# A nanobody against a Deinococcus SCP2 domain

The target was an SCP2 domain-containing protein from Deinococcus, and the sequence used may represent just one domain of it.

Target sequence: MAESHLGWAAGVSPLPFQNGEELEDLLTRVFQKAADPGPVQGRLALTFAIHAPDAWLRVDGRDGHAASLSRGQSARDASSDLTFAMSGETAHAFWRGELNPVAAITAGKLKLSGPLLRALALAPGLAKVQAAYRAETGGE

Starting nanobody sequence: QVQLQESGGGLVQAGGSLRLSCAASGNISDILVMGWYRQAPGKEREFVAGINSRDTAYADSVKGRFTISRDNAKNTVYLQMNSLKPEDTAVYYCAAINKLRWKTYWGQGTQVTVSS

The site was largely helical. It included the target's nonpolar residues P101, V102, A103, L117, L120 and A123, along with polar ones such as K128 and the loop residue N100.

All structures and effects on binding described here were predicted by computer, not measured at the bench. The starting nanobody could not be placed reliably on the target. Each mutant was made from the current lead, the best design up to that point, and compared with it.

## The binder's three loops

The first mutant, V to Y at position 33 in CDR1, was predicted to bind more weakly than the start. Neither design had a dependable position on the target, so no contact could explain why a large aromatic ring fared worse than valine.

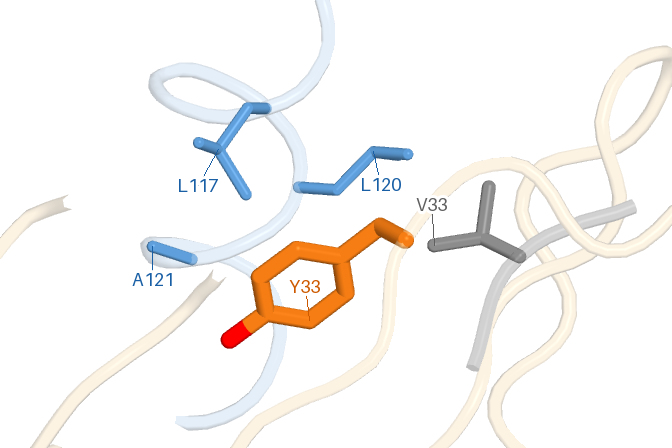
V to Y at binder position 33, with the old side chain in gray, the new one in orange and target L117, L120 and A121 in blue. Throughout, dashed lines are the polar contacts of just the one model drawn; the text follows the consensus of the predictions, so the two can differ.

Combining V to L at position 33 with G to M at position 50 in CDR2 was also disfavored by the calculation. Both changes added nonpolar bulk, but the placement stayed uncertain and neither could be blamed alone.

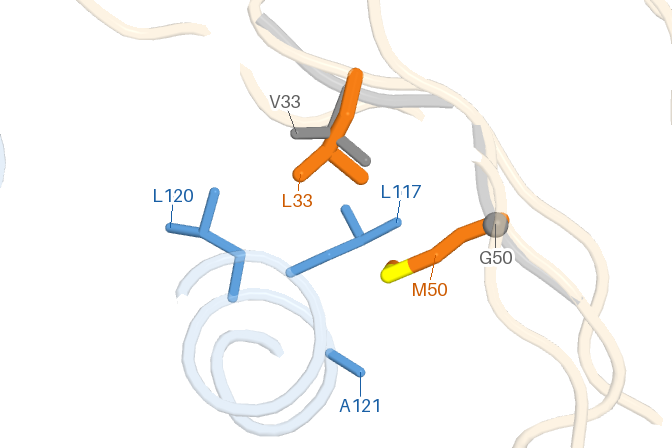
V to L at position 33 and G to M at position 50 near target L117, L120 and A121, with the old binder overlaid on the new pose.

In CDR2, N to L at position 52 with D to A at position 55 made the modelled interaction weaker. Trading these polar groups for hydrocarbon gave no settled complex to interpret, and the start remained the current lead.

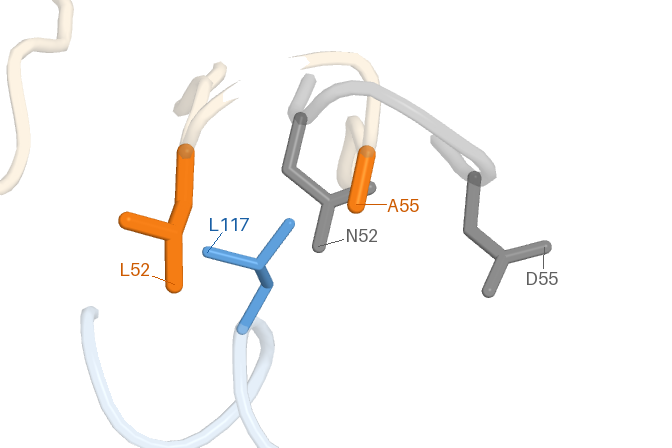
N to L at position 52 and D to A at position 55, shown with target L117.

The mutant with I to F at position 97 in CDR3 was predicted to bind more tightly and became the current lead. A defined complex now emerged, with the binder's F97 resting against target L120 and A123. The broad ring probably covered this nonpolar helical surface better than the smaller, branched isoleucine could.

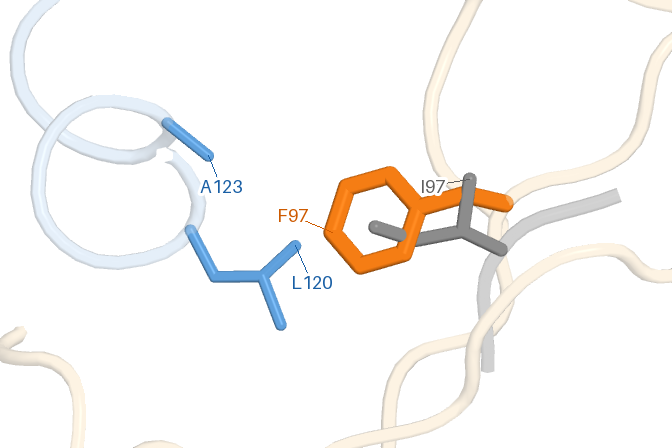
I to F at position 97, shown with target L120 and A123.

With L to Y at position 32 in CDR1 and T to P at position 104 in CDR3, the modelled interaction grew stronger, and both changes were kept. The binder's L32 had lacked a consistent partner, whereas Y32 lay against target V102. Position 104 made no lasting contact in either form. The longer reach of tyrosine or the stiffness of proline may have helped, but their effects were not separated.

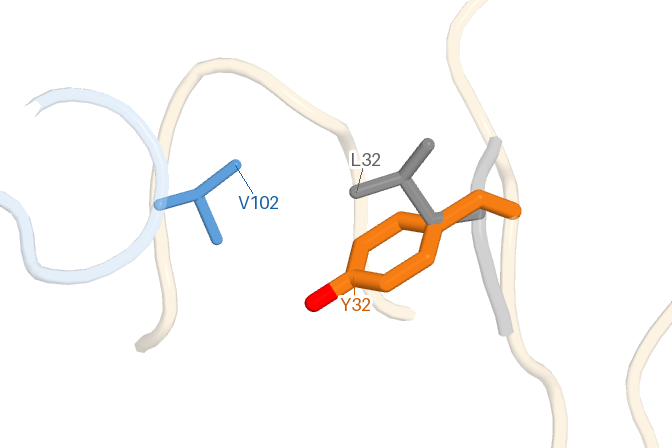
L to Y at position 32, shown with target V102.

## Around target L117, L120 and P101

A to Y at position 57 in CDR2 was expected to give a weaker binder. The alanine had sat against target L117, and tyrosine kept that contact while also touching and hydrogen-bonding to target R118. These added contacts did not explain the loss, although fitting a large ring here may have carried a cost.

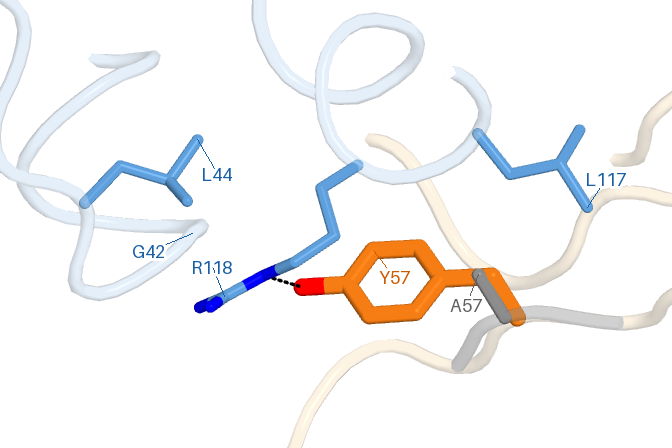
A to Y at position 57, shown with target G42, L44, L117 and R118.

W to F at position 102 in CDR3 left predicted binding about the same and was not adopted. Tryptophan had touched target P101, A123 and L126. Phenylalanine gave up A123 but met target G97, L99, N100 and Q130, while the binder's K99 gained contact with target V102. This region seemed able to accept either aromatic ring.

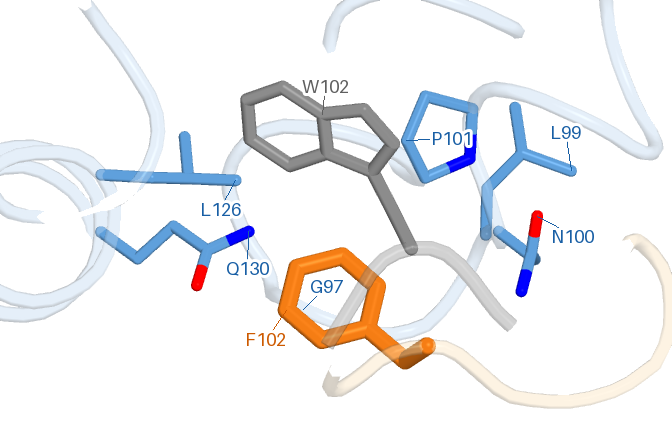
W to F at position 102 among target G97, L99, N100, P101, L126 and Q130, with the old binder overlaid on the new pose.

The calculation strongly disfavored N to D at position 52 combined with F to I at position 97. In the current lead, N52 lay against target L117 and F97 against target L120 and A123, but the mutant could no longer be placed reliably. This agreed with the earlier gain from phenylalanine, though a charge beside leucine may also have been costly.

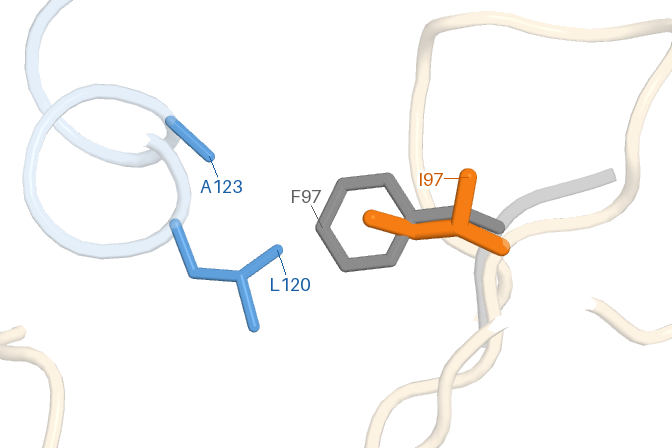
F to I at position 97, shown with target L120 and A123.

A mutant carrying V to F at position 33 and K to Y at position 99 in CDR3 was predicted to bind far more weakly. F33 met target L117 and L120, as valine had. Y99 rested on target V102, where lysine had only brushed N100, V102 and A103. The contacts offered no clear cause, but crowding at position 33 would fit the earlier results with tyrosine and leucine.

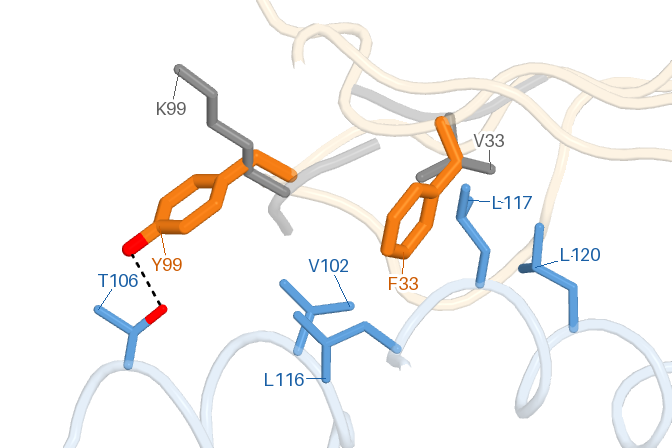
V to F at position 33 and K to Y at position 99, shown with target V102, T106, L116, L117 and L120.

The modelled interaction weakened with D to L at position 55 in CDR2 and R to Y at position 101 in CDR3. Leucine merely grazed target L117, like the aspartate before it, and tyrosine lost arginine's light touch on target N100. Elsewhere, binder Y32 left target V102 and binder E44 met target K128, suggesting that the nanobody had shifted.

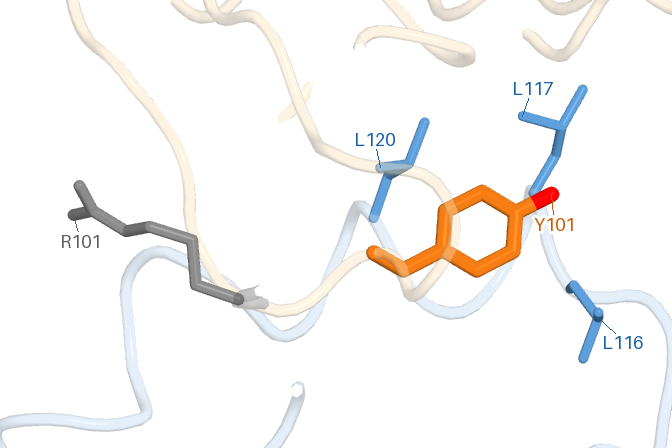
R to Y at position 101, shown with target L116, L117 and L120 and the old binder overlaid on the new pose.

## Along CDR2 and CDR3

Y to D at position 58 in CDR2 made little difference to predicted binding, so the current lead stood. Neither residue engaged the target steadily, which may be why so different a side chain was tolerated. The binder's framework residue Y37 gained contact with target L120, to no evident benefit.

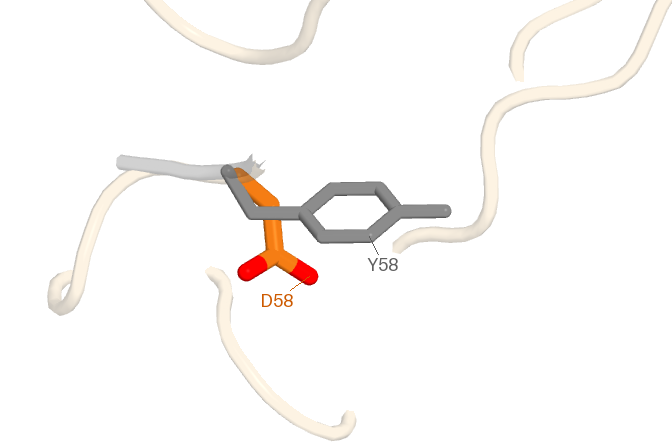
Y to D at position 58, with no target residue near enough to draw.

Two CDR3 changes, N to T at position 98 and K to P at position 103, were expected to make a much stronger binder, and both entered the current lead. Direct contacts did not account for this. Position 98 only skimmed target V102 before and after, and position 103 had no regular partner. Branched threonine and cyclic proline both restrict the backbone, so either might have held the loop in a suitable shape.

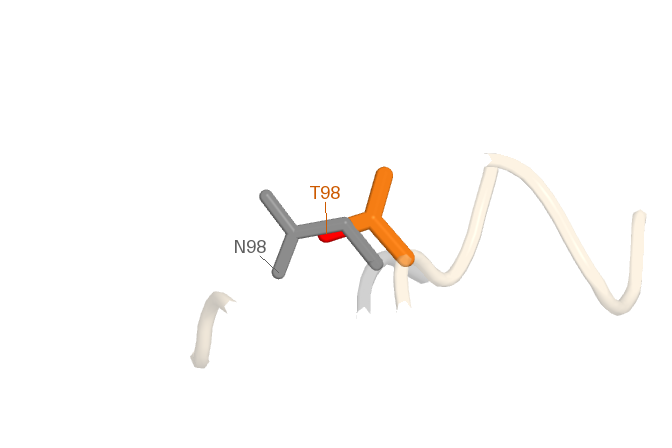
N to T at position 98, with no target residue within drawing range.

A to F at position 57 together with F to V at position 97 was disfavored by the calculation. F57 extended beyond target L117 to G42, L44 and R118, while V97 lost target A123 and scarcely reached L120. Binder N52 left target L117, and binder E44 moved from target P37 to K128. Binder Y32 also met target L116, and binder E46 hydrogen-bonded to target Q41. The new contacts apparently did not make up for the missing ring at 97, the bulk at 57, or both.

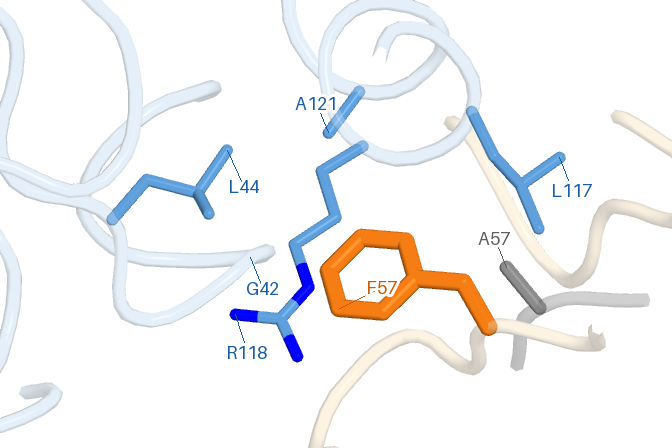
A to F at position 57, shown with target G42, L44, L117, R118 and A121.

T to A at position 56 with A to L at position 57, both in CDR2, made the modelled interaction much weaker. Position 56 lost its faint contact with target L117, L57 added target R118 to L117, and binder W102 gained target V102. The size of the loss was unexplained, but every larger residue tried at 57 had reached R118 without improving the prediction.

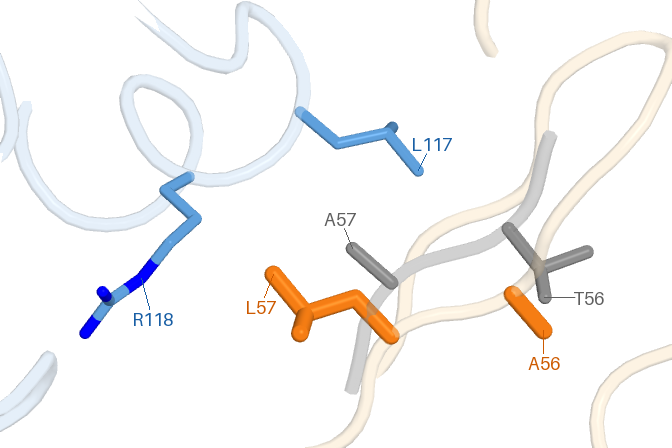
A to L at position 57 and T to A at position 56, shown with target L117 and R118.

## The interface rim and target N100

The calculation favored D to S at position 30 in CDR1, and this mutant became the current lead. Neither side chain held a contact with the target. Any benefit was presumably indirect, perhaps from removing a negative charge or altering the loop's preferred shape.

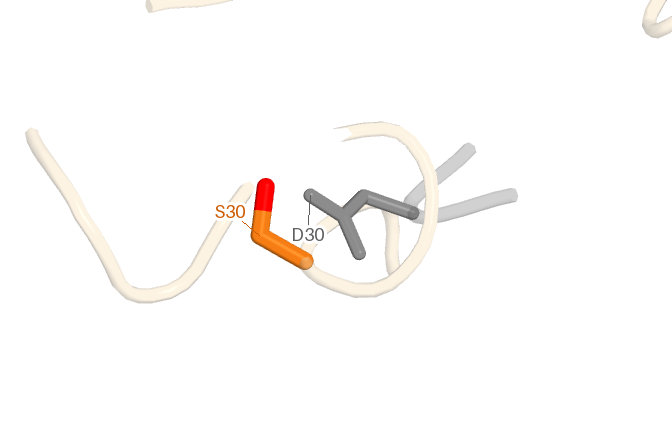
D to S at position 30, with no target residue close enough to show.

With T to Q at position 98, the nanobody was predicted to bind more weakly. By this stage, binder T98, K99 and R101 formed backbone hydrogen bonds to target N100 in the current lead. The mutant lost these, along with K99's contact with target V102, which Q98 touched only lightly. Binder L100 instead bonded through its backbone to target N100 and met target A103. The exchange suggested that threonine had supported a particular arrangement of CDR3.

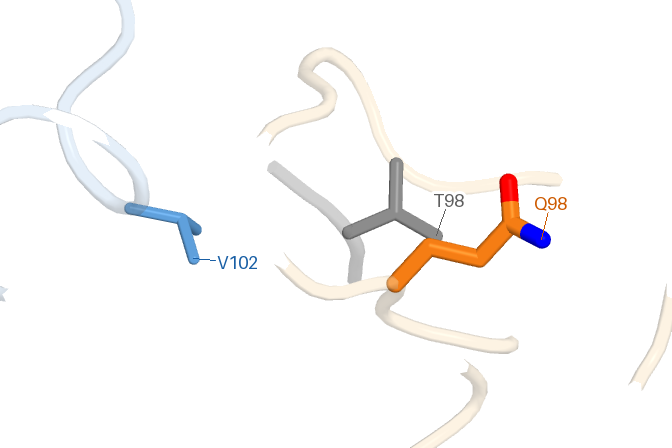
T to Q at position 98, shown with target V102.

I to E at position 51 in CDR2 plus R to E at position 101 left the modelled interaction essentially unchanged, and neither was kept. Position 51 still grazed target L117, although binder W102 lost target A123. E101 preserved the backbone hydrogen bond to target N100, plausibly because that bond did not rely on the side chain's charge.

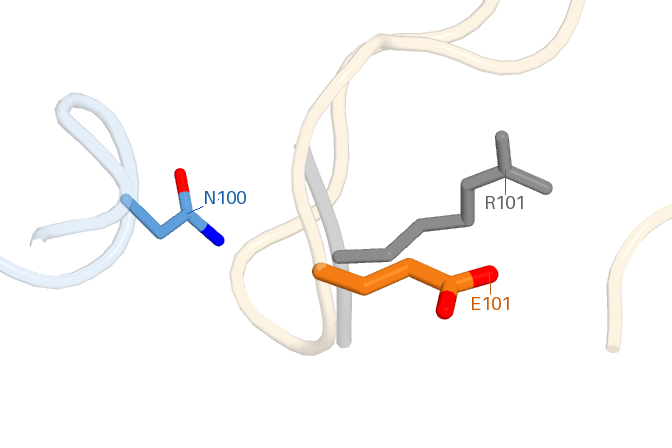
R to E at position 101, shown with target N100.

D to E at position 55 was predicted to bind about as tightly as the current lead and was not retained. The longer side chain turned a glancing contact with target L117 into a fuller one, but a charged group probably had little to gain beside leucine.

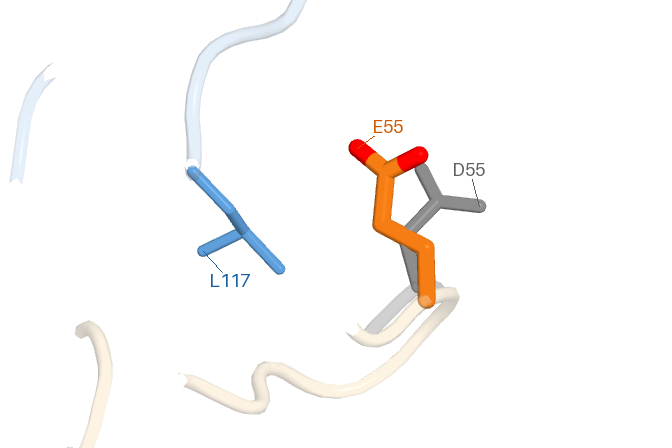
D to E at position 55, shown with target L117.

## The whole interface

The best design carried S30, Y32, F97, T98, P103 and P104 in place of the starting residues. Its interface was modelled with confidence, and it was expected to be a far stronger binder than the start.

Final nanobody sequence: QVQLQESGGGLVQAGGSLRLSCAASGNISSIYVMGWYRQAPGKEREFVAGINSRDTAYADSVKGRFTISRDNAKNTVYLQMNSLKPEDTAVYYCAAFTKLRWPPYWGQGTQVTVSS

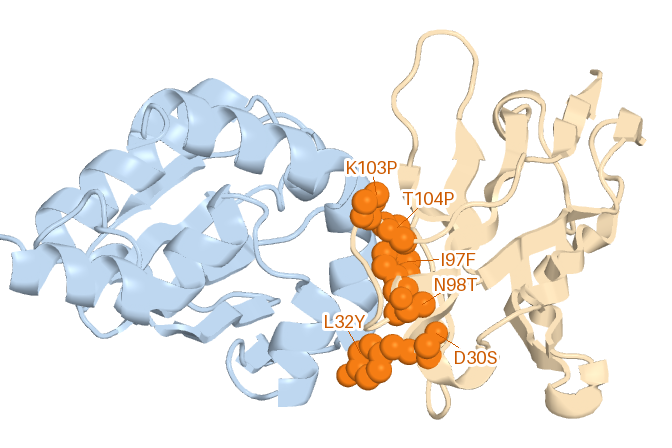
The final complex, with the target in pale blue, the binder in pale orange and side chains that differ from the start as orange spheres.

The predictions favored a binder that covered the target's nonpolar helices with well-placed aromatic rings. The clearest case was F97 against target L120 and A123. Binder Y32 lay on target V102 and T106, and W102 on target N100, P101, A123 and L126, with phenylalanine serving about equally at 102. From the framework, F47 met target L120 and A121, Y37 touched target P124 and hydrogen-bonded to the L120 backbone, and E44 formed a salt bridge with target K128.

They also favored a CDR3 that offered its backbone to target N100, with threonine rather than glutamine at 98. Serine at 30 was preferred to aspartate without touching the target, while the prolines at 103 and 104 were supported only as parts of paired changes.

Around target L117, the calculation preferred the binder's compact V33, N52 and A57. Every mutant that enlarged position 33 or 57, replaced N52 or removed the ring at 97 was predicted to bind more weakly, although most carried a second change. On this evidence those were the changes to avoid, even when they added contacts.